Nanobody substitutions against the chaperone protein DnaJ

The target was the chaperone protein DnaJ from Alphaproteobacteria: MAVPFLDAARGAKMPITLPDGAKLEVQIPPGASDGQTLRLRGKGAAGIGGAPAGDALITLTVRAHPTFRREGNDILTVLPIGIDEAVLGAKVEAPTIDGPVSLTIPKGASSGRVLRLRGRGVQPHGAKERGDQRIELRIVMPAKIDPELEAFMEEWRKTHAHDPRKGGRT

The starting nanobody, numbered sequentially along its chain, was: QLQLVESGGGLVQAGGSMRLSCAASRNFFGYTMGWHRQAPGKQRELVAKIWAGFPSYADSVKGRFTISRDNTKNTVYLQMNSLKVEDTAVYYCAAYDYNTRQRYWGQGTQVTVSS

Computed backbone of the complex, before any changes:
């Protein structure tokens, strides 16, 4: 049974059609994992000799989401930011499984910086705490480098040495 | 299709360090990259995986191994520190496409840890 990512994360009621053509509603529990099996009591094969029907087992397949990934109870996200936001800092909208929230980008953030949104992950049944969302920042250049920016950077670099490869390992 | 080539394996003394490299034939944006290992007589097991900048490790290697990626070189690394004889195995690079559920494997590289 294929389940959209957000329905598996938040829980949902989803319709299914059994092999006999019957339609029923399945409750997808919050924080359902890919490959998890749900038991539908009494919805399986009819019992022998007039006994009650056994249980049906449904294996969940969680669909990929373009924005979110799941690791344990945490939600992982890659958030694009502009060069101005990285240099200056900014308050931006960040997506969560429960909708967008305000996120502060620290001044001078490099690509690979990870910010944490506490309690924005999933909470499977029986878990004591909800997981978090972890957001990796990714600096994305403008689609076009306009002449004003280019001219500014030409002058800027003449007196501002910066070698991001000098401190790296070989 | 996506091709993966491992390098950097060999013989190392216990307590030593080694870095494995996995070169991909094209960029692997969107893939979960990983390292698996298979010791003699055992099943292949996940060692480490990384999606974007989010690594994850098997309990047996946490704190000793580090997975990283260099997207400009289409390369994934496994830095292995404090090596133990139990780490002796063939190490395989893997790429997983979550959307298609396809997995691609490298040929493997032997790591042998001597006491």
């Amino acid at each position: 049974m294929a389940v959209p990512f957000l329905d598996a994360a938040r829980g949902a009621k989803m319709p299914i059609t059994l092999p006999d053509g019957a339609k029923l509603e399945v409750q997808i529990p919050p924080g359902a994992s890919d490959g998890q099996t749900l038991r539908l009591r009494g919805k399986g094969a009819a019992g022998i000799g007039g006994a009650p029907a056994g249980d049906a087992l449904i294996t969940l397949t969680v669909r990929a989401h373009p924005t979110f990934r799941r690791e344990g109870n945490d939600i992982l996200t890659v958030l694009p930011i502009g060069i101005d936001e990285a240099v200056l800092g900014a308050k931006v909208e960040a997506p969560t499984i429960d909708g967008p929230v305000s996120l502060t980008i620290p001044k001078g953030a490099s690509s690979g910086r990870v910010l944490r949104l506490r309690g924005r992950g999933v909470q499977p049944h029986g878990a004591k705490e909800r997981g978090d969302q972890r957001i990796e920042l990714r600096i994305v250049m403008p689609a076009k480098i306009d002449p004003e920016l280019e001219a500014f950077m030409e002058e800027w670099r003449k007196t501002h040495a910066h070698d991001p490869r000098k401190g790296g390992r070989t | 299709q996506l091709q993966l080539v491992e390098s950097g394996g060999g013989l190392v003394q216990a307590g030593g360090s080694m870095r494995l490299s996995c070169a991909a034939s094209r960029n692997f944006f969107g893939y979960t990259m990983g390292w698996h290992r298979q010791a003699p007589g055992k099943q292949r097991e996940l060692v480490a995986k990384i999606w974007a900048g989010f690594p994850s490790y098997a309990d047996s290697v946490k704190g000793r191994f580090t997975i990283s990626r260099d997207n400009t070189k289409n390369t994934v690394y496994l830095q292995m520190n404090s090596l133990k004889v139990e780490d002796t195995a063939v190490y395989y690079c893997a790429a997983y496409d979550y959307n298609t559920r396809q997995r691609y494997w490298g040929q493997g590289t032997q790591v042998t840890v001597s006491s």

All structures and effects on binding were computed, and none was measured.

1. With K49D+R101K, predicted affinity fell, so the starting nanobody remained the working design. Binder K49 in CDR2 had formed a salt bridge with target E71, while R101 in CDR3 had paired with target D34 and hydrogen-bonded to the V62 backbone. The variant could not be placed reliably. Aspartate probably repelled E71, and lysine offered fewer hydrogen bonds than arginine, but the two effects were not separated.

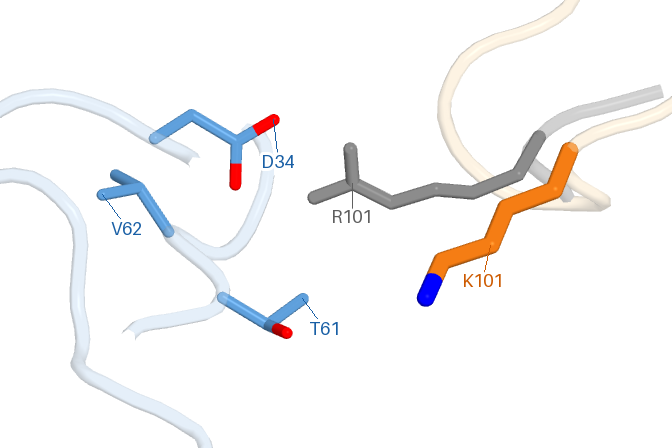
R101K laid onto the earlier pose, with the old side chain gray, the new one orange and target D34, T61 and V62 blue. Each close-up shows one of several predicted models, with close polar atoms joined by dashes; the description keeps to bonds found in a majority of the models.

2. S56D scored below the working design. The serine, in CDR2, had hydrogen-bonded to target E71. No dependable pose emerged, but exchanging a hydroxyl for a carboxylate likely put two negative charges side by side.

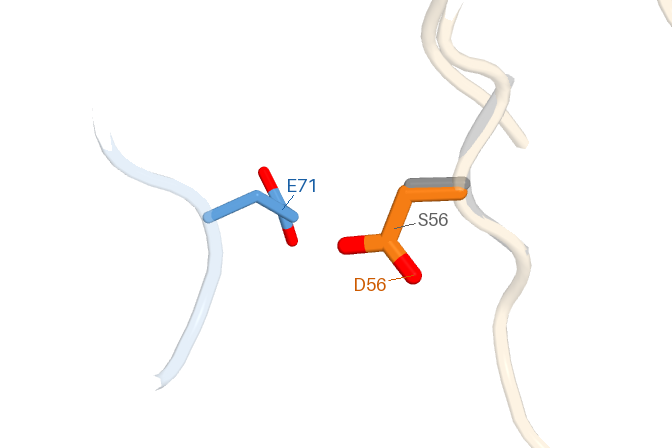
S56D laid onto the earlier pose beside target E71.

3. T32E+W51R was predicted to bind more weakly and was dropped. Binder T32 in CDR1 had hydrogen-bonded to target R69, and W51 in CDR2 had rested against target R69 and L76. The new contacts were uncertain. Glutamate might have suited R69, whereas arginine replaced a broad aromatic surface with a like charge, though either substitution could have contributed.

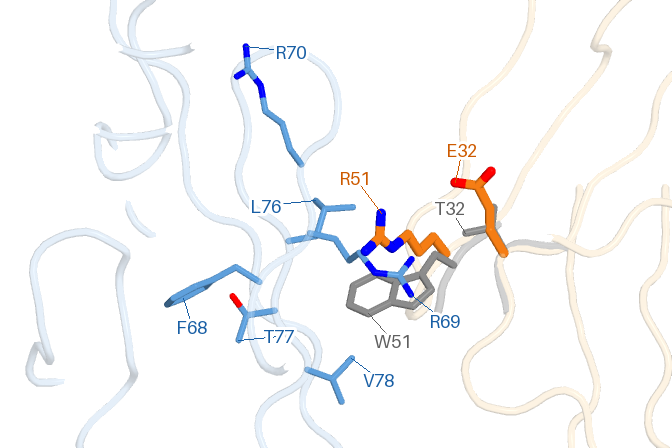
T32E+W51R on the earlier pose, with target F68, R69, R70, L76, T77 and V78.

4. W51I+A52N lowered predicted affinity. In CDR2, W51 had lain against target R69 and L76, while A52 had only grazed target V78, E136 and R138. Without a trustworthy pose, loss of the flat ring and crowding by asparagine both remained possible causes.

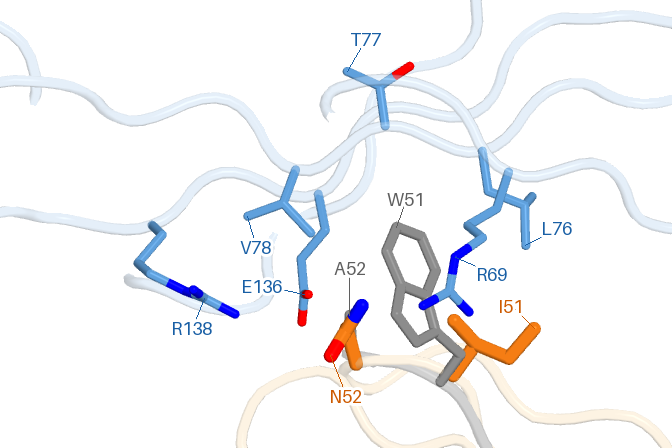
W51I+A52N on the earlier pose, near target R69, L76, V78, E136 and R138.

5. With F29E+N99H, predicted affinity rose, and this variant became the working design. In CDR1, F29 had leaned against target R138, and E29 now formed a salt bridge with it. In CDR3, H99 settled against target A64, which asparagine had only brushed. Charge pairing and fuller packing were both plausible gains, but this round did not divide the credit.

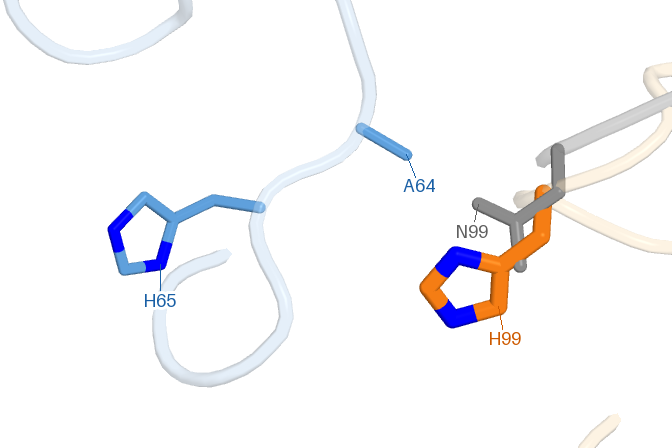
N99H beside target A64 and H65.

6. R101N scored far below the working design. The binder's arginine had made a salt bridge with target D34, and the variant had no reliable pose. Short, neutral asparagine presumably lacked both the reach and the charge for that pairing.

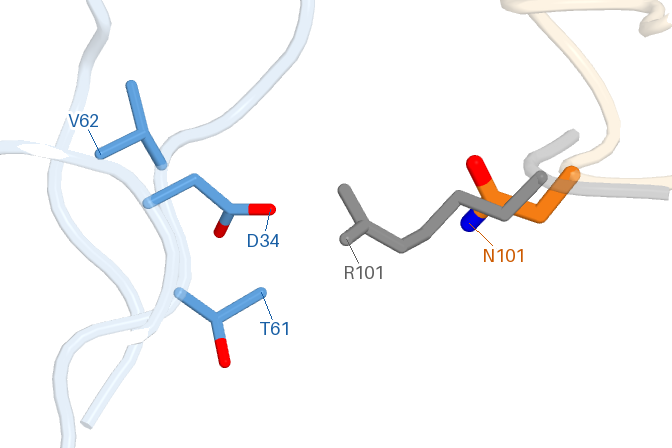
R101N with target D34, T61 and V62.

7. Predicted affinity fell sharply with W51L. The binder's tryptophan had spanned target R69, L76 and V78. Leucine's contacts could not be established, but this lone substitution suggested that hydrophobicity was not enough: an indole ring can cover aliphatic side chains and lie along an arginine at once.

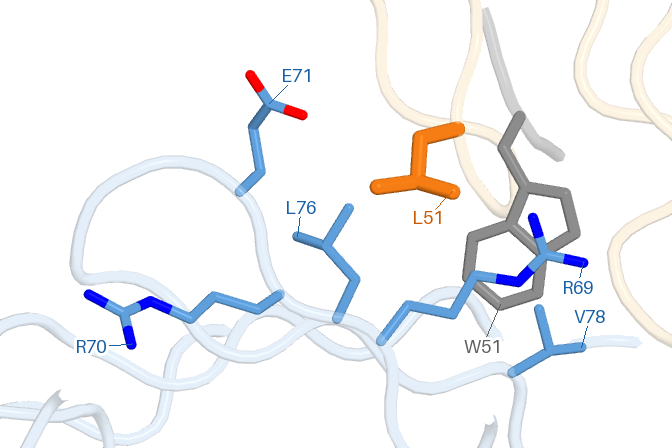
W51L overlaid on the earlier pose, with target R69, R70, E71, L76 and V78.

8. H99D was predicted to bind much more weakly. The CDR3 histidine had sat against target A64, and no convincing placement was found for the variant. A small, strongly hydrated carboxylate was probably a poor partner for alanine's methyl group.

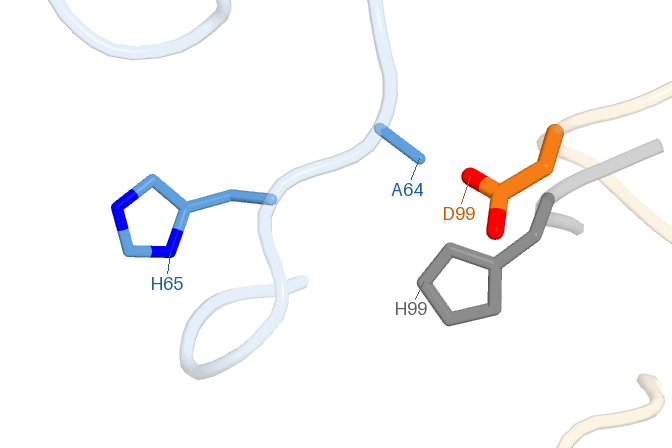
H99D next to target A64 and H65.

9. H99M scored below the working design, so histidine stayed. Methionine lay against target A64 just as histidine had, and the contacts therefore did not explain the loss. The ring's shape or polarity may have mattered.

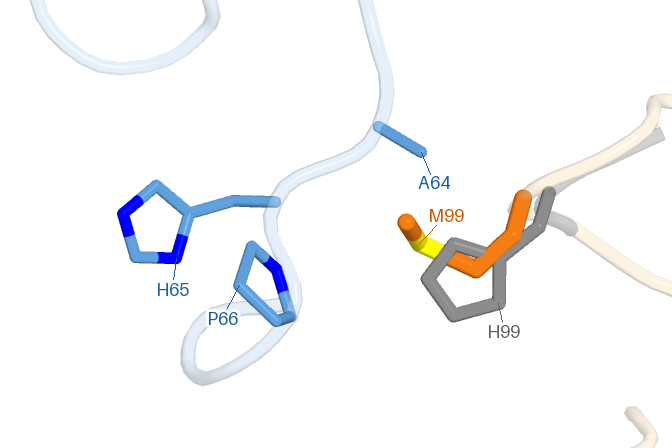
H99M with target A64, H65 and P66.

10. For W51Y+Y98K, predicted affinity fell. Binder Y51 kept the contact with target R69 but lost those with L76 and V78. In CDR3, Y98 had touched target A64 and R69, whereas K98 retained only A64. Reduced hydrophobic cover, a positive charge near R69, or both could have been responsible.

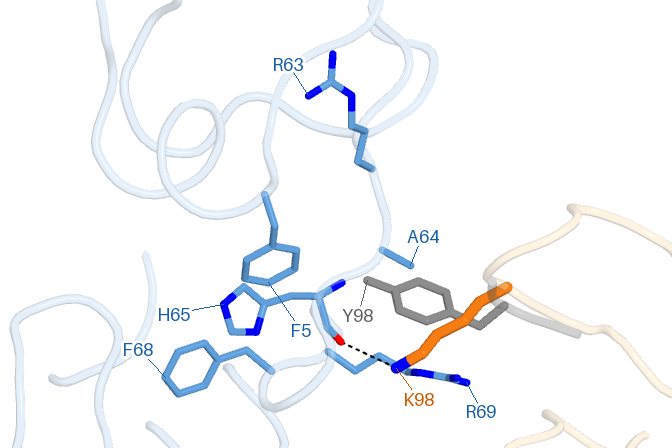
Y98K among target F5, R63, A64, H65, F68 and R69.

11. M33L+G53D scored far below the working design. Binder M33 in CDR1 had made no consistent contact with the target, while the backbone of G53 in CDR2 had hydrogen-bonded to target E136. The variant's pose was unresolved. An acid introduced beside E136 was the likelier cause, although the pair alone could not show this.

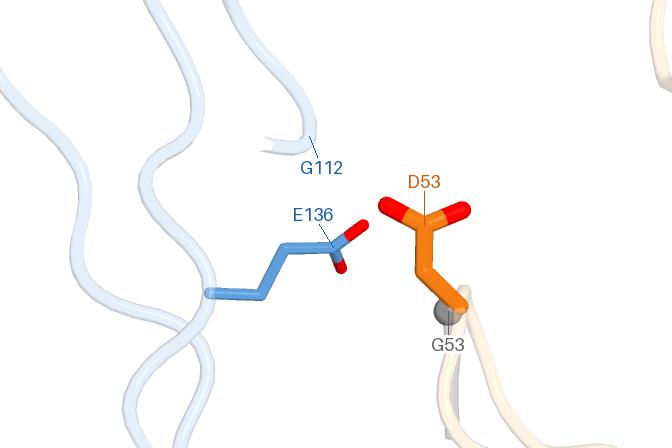
G53D set onto the earlier pose, with target G112 and E136.

12. G53D alone was predicted to bind far more weakly, so the drop did not require M33L. Again, no reliable pose replaced the one with the backbone hydrogen bond to target E136. Aspartate may have repelled that glutamate, crowded the site or disfavored a loop shape open to glycine.

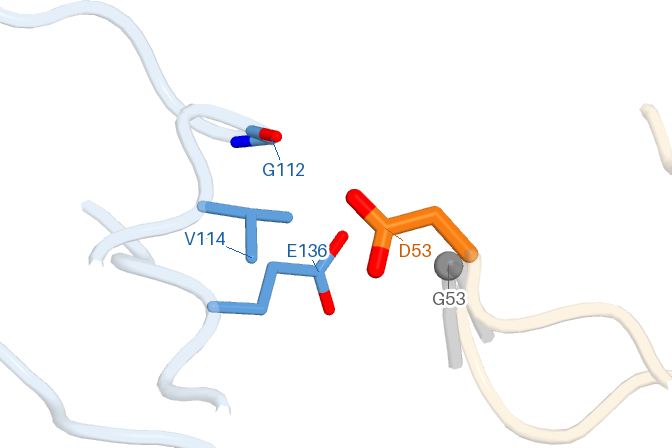
G53D set onto the earlier pose, with target G112, V114 and E136.

13. G53D+H99N lowered predicted affinity and was not kept. The nanobody adopted a different pose, in which D53 formed a salt bridge with target R10 and N99 hydrogen-bonded to the backbone of target P66. These replaced the contacts with target E136 and A64, and apparently did not make up for leaving the earlier arrangement.

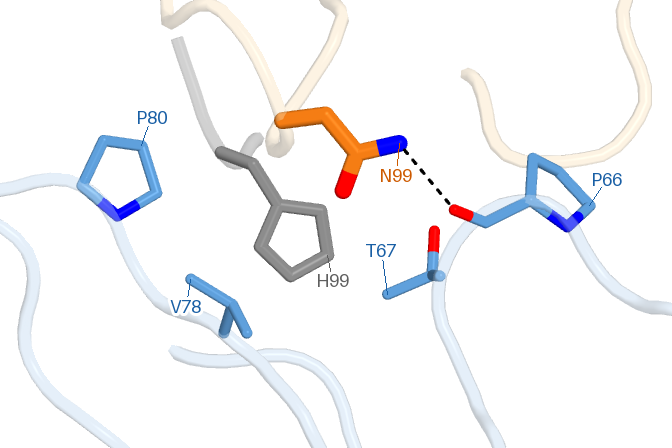
H99N with the old binder laid onto the new pose, near target P66, T67, V78 and P80.

14. A52R+Y98F scored below the working design. Binder R52 pressed against target V78, which alanine had only skimmed, but brought its positive charge close to target R138. Binder F98 kept contact with target A64 and lost R69. The hydrogen bond from the binder's G30 backbone to R69 also disappeared, as did the contact of W51 with V78. Repulsion and disturbed neighbors may have outweighed the added packing.

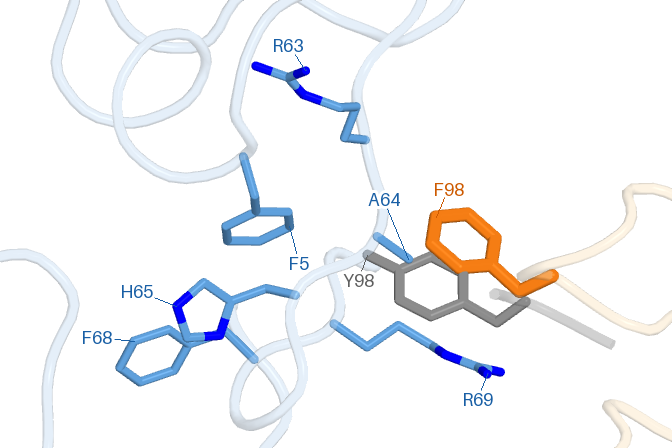
Y98F with target F5, R63, A64, H65, F68 and R69.

15. Y98A was predicted to bind far more tightly and became the working design. Tyrosine had rested against target A64 and R69, both of which alanine scarcely reached. Binder R101 gained a contact with target T61, while binder T32 lost its hydrogen bond to R69. The contacts did not fully explain so large a gain, though removing the bulky ring may have let CDR3 settle more favorably.

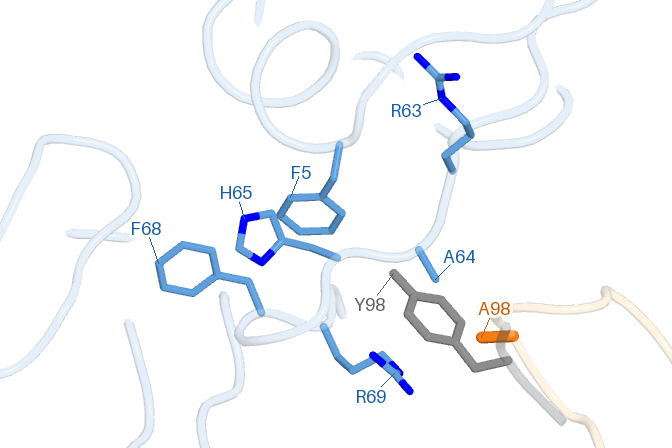
Y98A among target F5, R63, A64, H65, F68 and R69.

16. With G30F+H99D, predicted affinity fell steeply, and the working design was unchanged. In CDR1, F30 made only glancing contact with target R69, as glycine had, while binder D99 lost most of histidine's contact with target A64. H99D alone had been very costly in round 8, making it the likely cause, although the effect of G30F was not isolated.

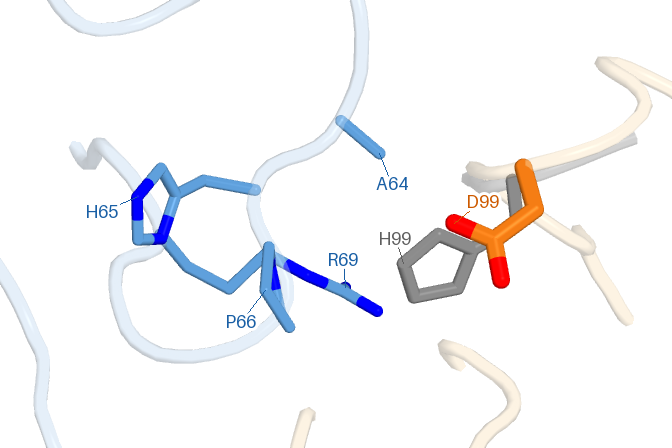
H99D with target A64, H65, P66 and R69.

The best design overall carried F29E+Y98A+N99H, had a confidently modelled interface and scored far above the start: QLQLVESGGGLVQAGGSMRLSCAASRNFEGYTMGWHRQAPGKQRELVAKIWAGFPSYADSVKGRFTISRDNTKNTVYLQMNSLKVEDTAVYYCAAYDAHTRQRYWGQGTQVTVSS

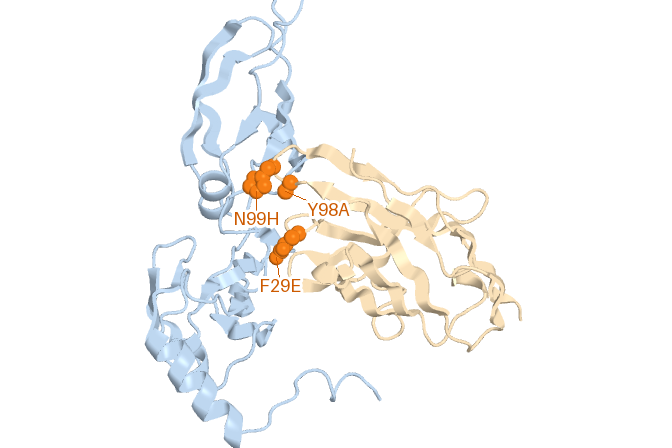
The final complex, with the target pale blue, the binder pale orange and side chains that differ from the start as orange spheres.

Against this target, the predictions favored an aromatic center flanked by complementary charges. In CDR2, W51 covered target R69, L76 and V78, and every variant that replaced it scored lower. Binder F54, which was never varied, lay across target L76, V114, R134, I135 and E136, while G53 hydrogen-bonded to E136 through its backbone. Around this center, the favored binder side chains were an acid at 29 for target R138, lysine at 49 and a hydroxyl at 56 for target E71, and arginine at 101 for target D34 and T61. Near target A64, CDR3 fared best with a small alanine at 98 and histidine at 99.

The predictions argued against aspartate at binder positions 53, 56 and 99, a smaller side chain at 51, and a short neutral one at 101. Less certainly, since they were tried only in pairs, they also disfavored an acid at 49 and arginine at 52, each near a like charge on the target.